User: A leucine in a loop lies amid nonpolar side chains and glutamates on my target, the molybdopterin converting factor small subunit from Parvularcula. How does this minibinder meet it?

Target: MHVIFLGKFGDRFGPEAEIETDGLSTVADVMKRFDEDGALTASSTICVLDEEVVKPSAVIFGARELAFLPPVSGG

Starting binder: SAAEVEALLAAQRKKIKAFMDLMDPFFDPLIAEYNALEKKGKDTAKVEAKLSAAYRVYAKRIRPLGRRERELQRRLDRLQGKPPSANAFNDQ

Structure prediction before any mutation:
Amino acid sequence: MHVIFLGKFGDRFGPEAEIETDGLSTVADVMKRFDEDGALTASSTICVLDEEVVKPSAVIFGARELAFLPPVSGG
Amino acid sequence: SAAEVEALLAAQRKKIKAFMDLMDPFFDPLIAEYNALEKKGKDTAKVEAKLSAAYRVYAKRIRPLGRRERELQRRLDRLQGKPPSANAFNDQ
């Protein structure tokens, strides 16, 4: 699955990553894979799954791309 | 040469950063509106459609930029003698 990080998340995690989804069920599970200090899960992160805004509880089966939009991208 | 590829990779990363910075003002007001509506428990469907549309524009541009960056990184790895894997039989 392809992951895209917008705004300040791109500065922290890079603009993109490729992940294996084995053992992951939800968007929240993917967020935890990248989250050392809770930066993704502790903030008001907007999740976009296959170009559709979803909640972190959304199931990722069959999805190709997941994006994370930070609560504020300004510096 | 590796130095030439390093320069191309740095320029590509600068292009990616510049594009991300360019798109921030298009996302910021939509993100703020979404979060305000969510906090109040109000309907977010209209702002979600706007976010999805903005994301499609962003994704269309960022995907090829990312592919080019990965191509340059692979080329640099080869020039620096980094194997594609630990198994020599996979070098064919």

Advisor: That is target Leu6, which touches binder Met20 and Phe27 in helix 1 and Tyr55 and Tyr58 in helix 2. All structures and outcomes here are computed predictions, unverified by measurement. Each mutant of the binder is compared with the parent, the best design so far.

User: What is the expected outcome of D28N, E48R and R63E?

Advisor: Predicted binding is greatly impaired. Binder Arg63 forms salt bridges with target Glu51 and Glu65, whereas its replacement puts a negative charge beside the latter. Repulsion is a plausible cause, though the other mutations may contribute.

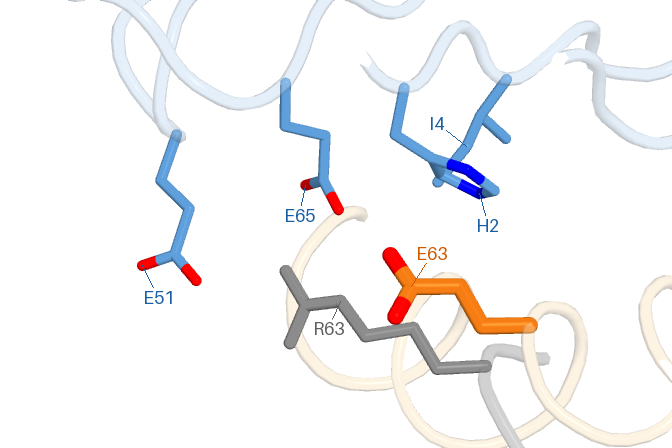
R63E is shown with target His2, Ile4, Glu51 and Glu65, the old side chain gray, the new orange and the target blue. Only one of the repeated predictions is pictured each time, with dashes for its possible hydrogen bonds; the description keeps to bonds found in a majority of the models.

User: Do Y34R and G66A favor or disfavor binding?

Advisor: They strongly disfavor it in the model. Binder Tyr34 rests against target Ile46 and Val53, a greasy surface that may suit arginine poorly. The mutant cannot be placed reliably, so its contacts are unknown.

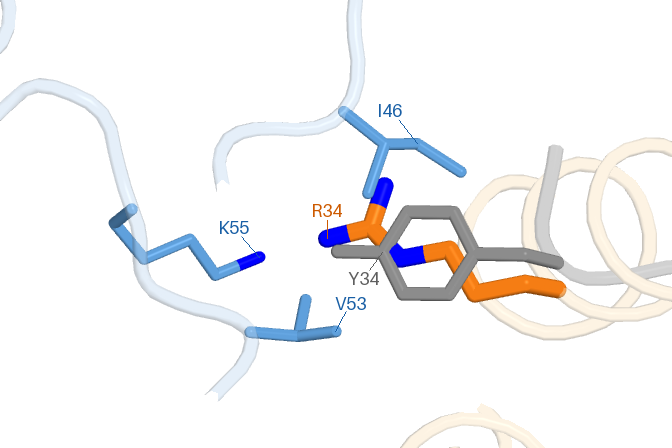
Y34R is shown with target Ile46, Val53 and Lys55.

User: Are P25K and K39A predicted to strengthen or weaken binding?

Advisor: They are predicted to weaken it greatly. Neither helix 1 position holds a target contact, before or after. Elsewhere, binder Arg63 loses its salt bridge to target Glu51, but the contacts do not explain why.

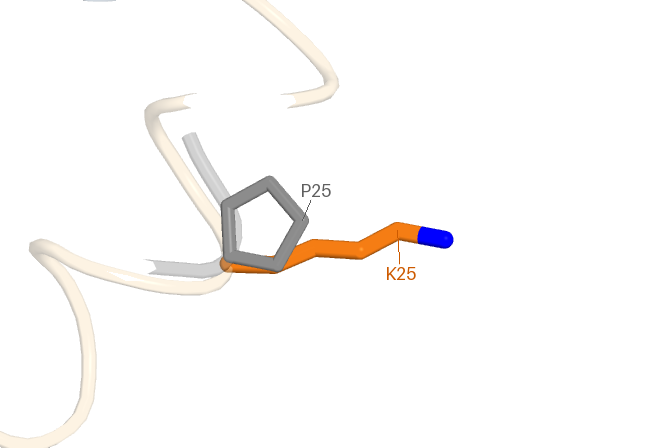
P25K is shown with no target residue nearby.

User: If the parent acquires E48A, which way does binding move?

Advisor: Upward, by prediction, so this mutant becomes the parent. Both side chains touch target Val53 from helix 2, and binder Ser52 gains a hydrogen bond to that valine's backbone, while binder Asp28 loses one to target Ser73. Small, uncharged alanine probably suits the nonpolar neighbor better.

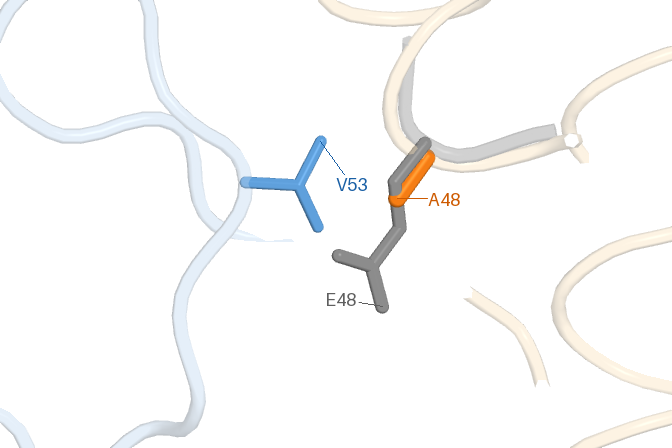
E48A is shown with target Val53.

User: What should I expect from A32L, N35H and G66L?

Advisor: Predicted binding improves, and all three are carried forward. Binder Leu32 settles against target Val72, which alanine only grazes. Binder His35 keeps asparagine's hydrogen bond to the target Ser44 backbone, and binder Leu66 covers target Pro15 and Glu16. The leucines plausibly fill gaps, but no mutation can be credited alone.

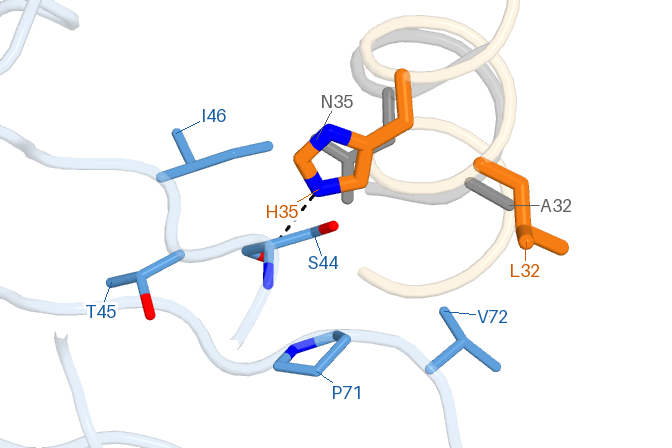
N35H and A32L are shown with target Ser44, Ile46 and Val72.

User: Do L32F, L51Q and A59S help or hinder?

Advisor: They hinder modelled binding severely. These positions lose their respective contacts with target Val72, Ile46 and, marginally, Glu51, and the binder sits differently. Extra bulk at 32 or polarity at 51 may spoil the nonpolar fit.

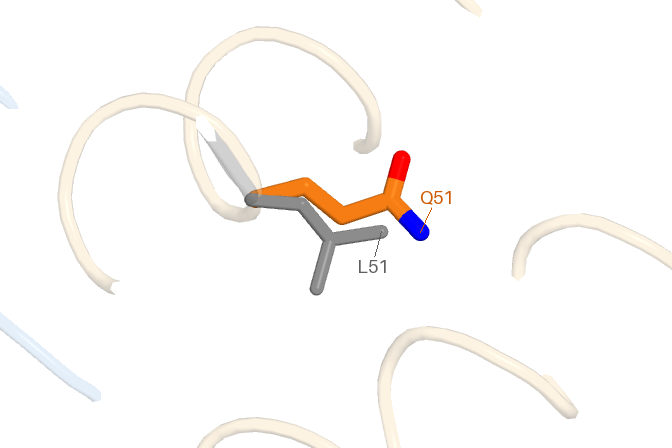
L51Q is shown with the parent overlaid on the mutant's pose and no target residue nearby.

User: Does L8Q strengthen or weaken binding?

Advisor: Neither; predicted binding stays about the same, and the parent is kept. Neither side chain engages the target from this early part of helix 1.

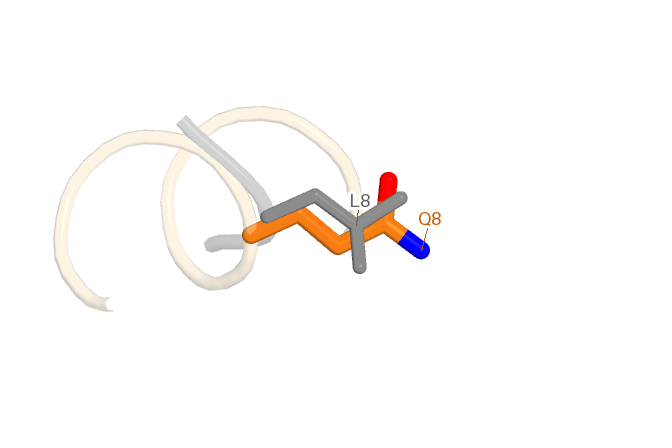
L8Q is shown with no target residue nearby.

User: Where would F27H and E69Y take binding?

Advisor: Far downward, the model suggests. Binder Phe27 lies against target Leu6 and Leu69, contacts that the smaller, more polar histidine loses. Binder Tyr69 reaches target Pro15, apparently without compensating.

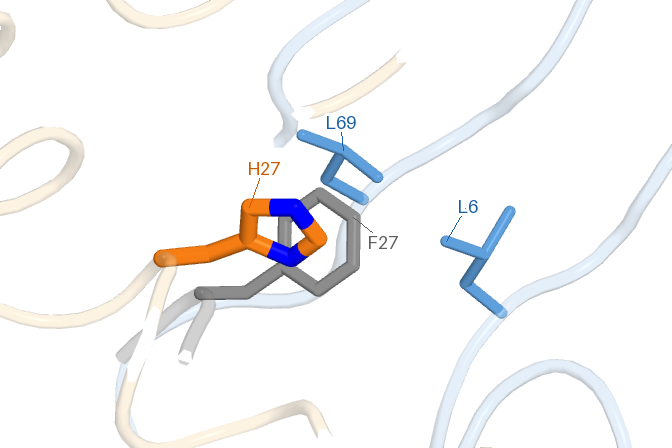
F27H is shown with target Leu6 and Leu69.

User: What is the expected result of L66K?

Advisor: Predicted binding is badly impaired. The lysine trades leucine's packing against target Pro15 and Glu16 for a salt bridge to that glutamate, while helix 1 loses contacts with target Leu6, Asp11 and Pro15. Pairing charges here seems to cost the wider fit.

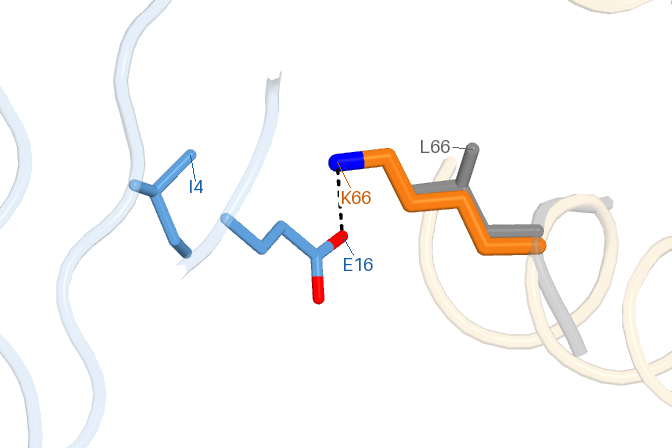
L66K is shown with target Ile4 and Glu16, the parent overlaid on the mutant's pose.

User: Are I16L and M20A favorable or unfavorable?

Advisor: Very unfavorable, by prediction. Binder Ile16 touches target Pro15, and binder Met20 touches target Leu6 and Gly7. Neither replacement keeps those contacts, which probably loosens this stretch of helix 1.

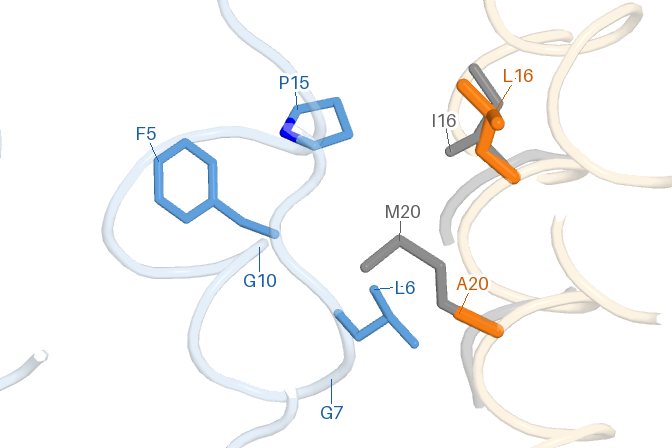
M20A and I16L are shown with target Leu6, Gly7 and Pro15.

User: Do I31M, R56K and A59G strengthen or weaken binding?

Advisor: They are predicted to weaken it sharply. Binder Met31 keeps isoleucine's partners, but binder Lys56 loses arginine's salt bridge and backbone hydrogen bond to target Glu51. Lysine may be unable to make both bonds, and glycine may destabilize helix 2.

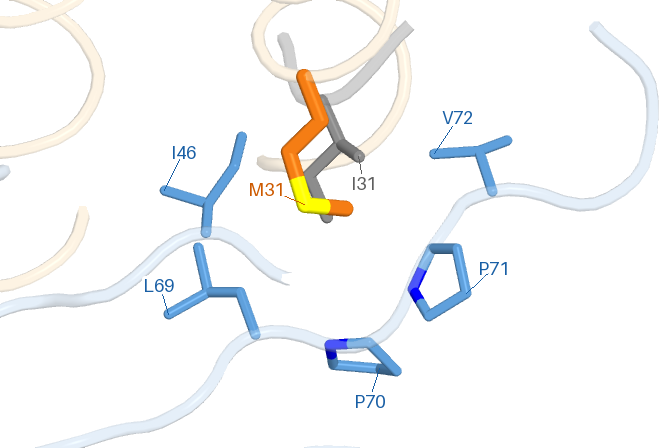
I31M is shown with target Ile46, Leu69 and Val72.

User: With M20D and E69K, which way does binding go?

Advisor: Upward in the model, making this the parent. Binder Asp20 exchanges methionine's packing for a hydrogen bond to the target Gly7 backbone. Binder Lys69 replaces a negative charge near target Glu16 with a salt bridge, and also touches target Pro15. Either mutation, or both, could explain the gain.

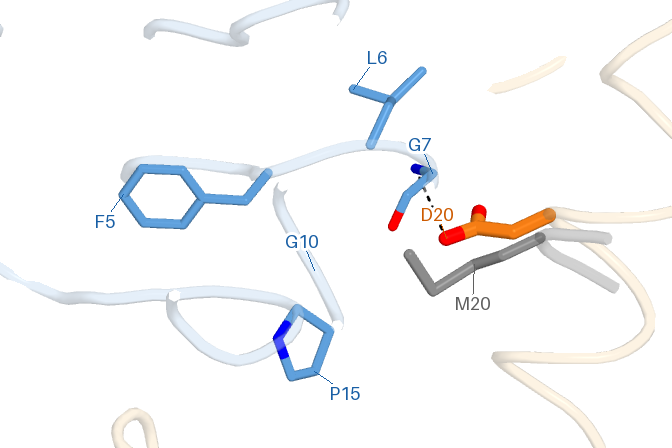
M20D is shown with target Leu6, Gly7 and Pro15.

User: How are D20H and Y55M expected to fare?

Advisor: Predicted binding is far poorer. Binder His20 loses the hydrogen bond to target Gly7. Binder Met55 still touches target Val48 and Ala67 but lacks tyrosine's hydroxyl for bonding to target Glu65. Binder Arg56 also loses its bonds to target Glu51, so missing polar anchors are a likely cause.

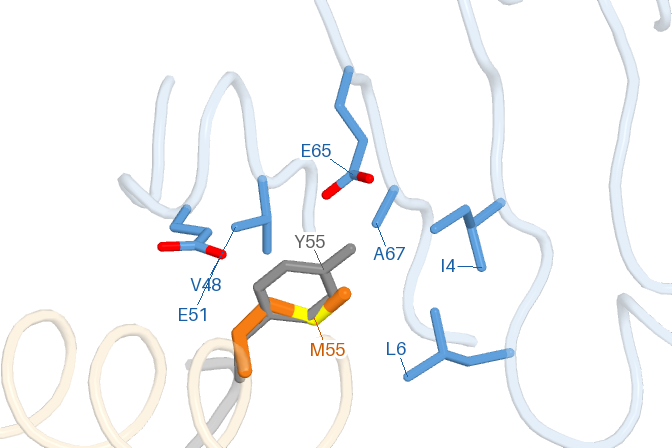
Y55M is shown with target Val48, Glu51, Glu65 and Ala67.

User: Does K15E favor or disfavor binding?

Advisor: It is predicted to do neither, and is not kept. This helix 1 position has no lasting target contact with either charge.

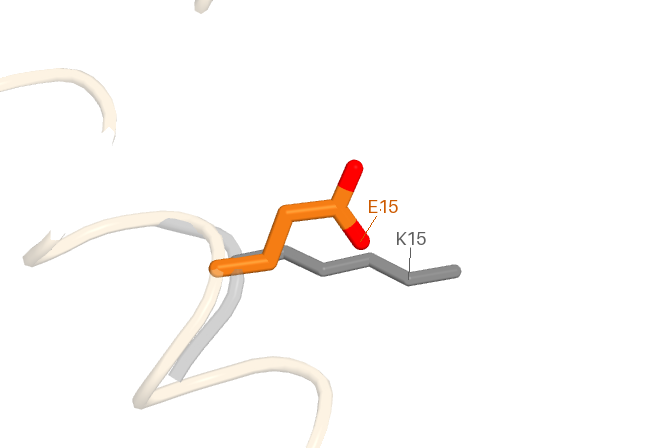
K15E is shown with no target residue nearby.

User: Is binding stronger or weaker with A88S?

Advisor: Predicted binding is about the same, so the parent stays. Binder Ala88, in the tail loop, only brushes target Glu16, leaving little for serine to lose.

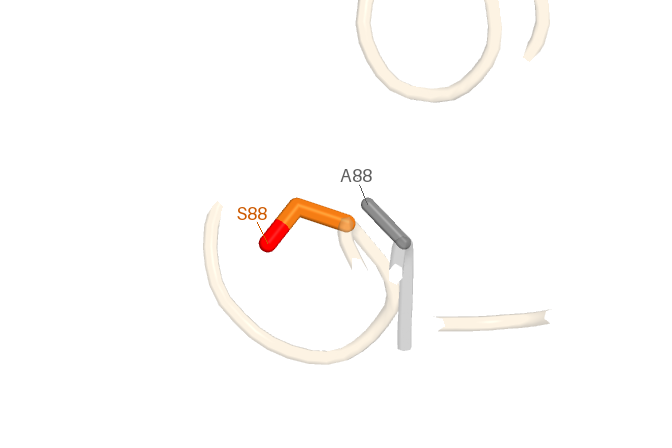
A88S is shown with no target residue nearby.

User: If the parent acquires F27N, where does binding move?

Advisor: Downward, by prediction. Asparagine loses the ring's contacts with target Leu6 and Leu69. As a lone mutation, it supports the inference that these leucines need a nonpolar partner.

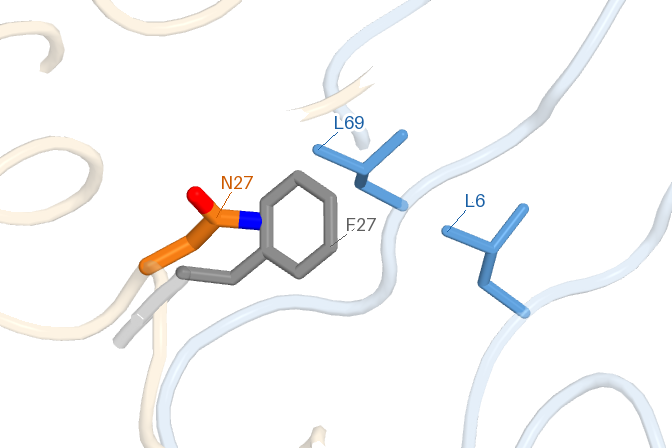
F27N is shown with target Leu6 and Leu69.

User: What is expected of L51I?

Advisor: Predicted binding is comparable, and leucine stays. The side chain's contact shifts from target Ile46 to Val53, apparently an even exchange of nonpolar surfaces.

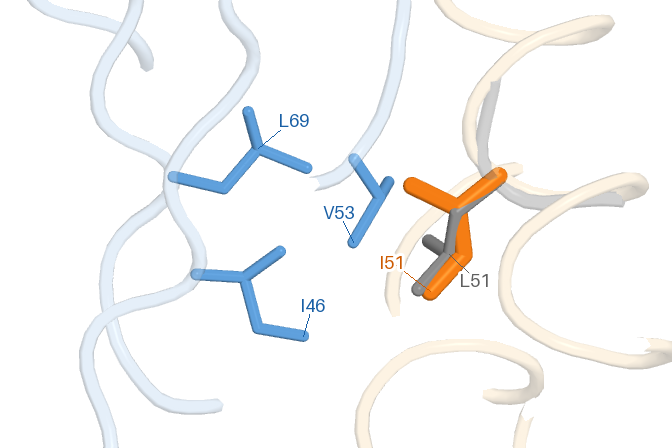
L51I is shown with target Ile46, Val53 and Leu69.

User: Do F27W, S52K and Q92W favor or disfavor binding?

Advisor: They disfavor it in the model. Binder Trp27 keeps both leucine contacts, and binder Trp92 reaches target Phe13. Binder Lys52 gains a salt bridge to target Glu52 but gives up serine's bond to the target Val53 backbone, while binder Arg56 loses its bond to the target Glu51 backbone. Those losses, or tryptophan's bulk, may outweigh the gains.

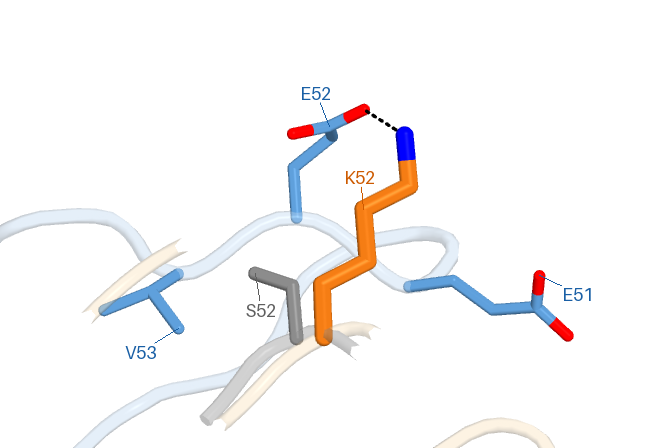
S52K is shown with target Glu51, Glu52 and Val53.

User: Which design is best overall?

Advisor: The one carrying M20D, A32L, N35H, E48A, G66L and E69K, which is predicted to bind far better than the starting binder.

Its sequence: SAAEVEALLAAQRKKIKAFDDLMDPFFDPLILEYHALEKKGKDTAKVAAKLSAAYRVYAKRIRPLLRRKRELQRRLDRLQGKPPSANAFNDQ

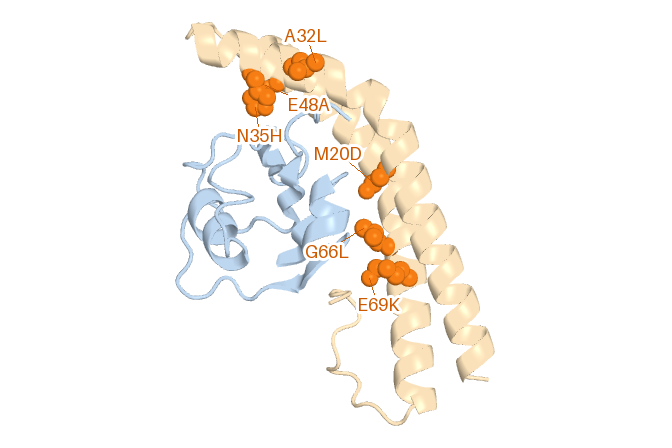
The final complex is shown with the target pale blue, the binder pale orange and the mutated side chains as orange spheres.

User: What does this target want from a binder?

Advisor: The predictions favor a nonpolar center: phenylalanine at binder position 27 against target Leu6 and Leu69, with binder Ile31, Tyr34 and Leu51 around target Ile46, and a small residue at 48 beside target Val53. Isoleucine also serves at 51. Leucines at 32 and 66 extend the packing to target Val72 and Pro15.

Around that center, they favor positive charges facing glutamates: binder Arg56 and Arg63 toward target Glu51 and Glu65, and binder Lys69 and Arg70 toward target Glu16. Binder Asp20, His35 and Ser52 hydrogen-bond to the target backbone, and binder Tyr55 to target Glu65. Many of these preferences rest on grouped mutations or contacts alone.

They disfavor polar residues at 27, lysine at 66 and, less certainly, an acid at 63 or arginine at 34. A new salt bridge is not expected to help when it costs existing packing or backbone hydrogen bonds.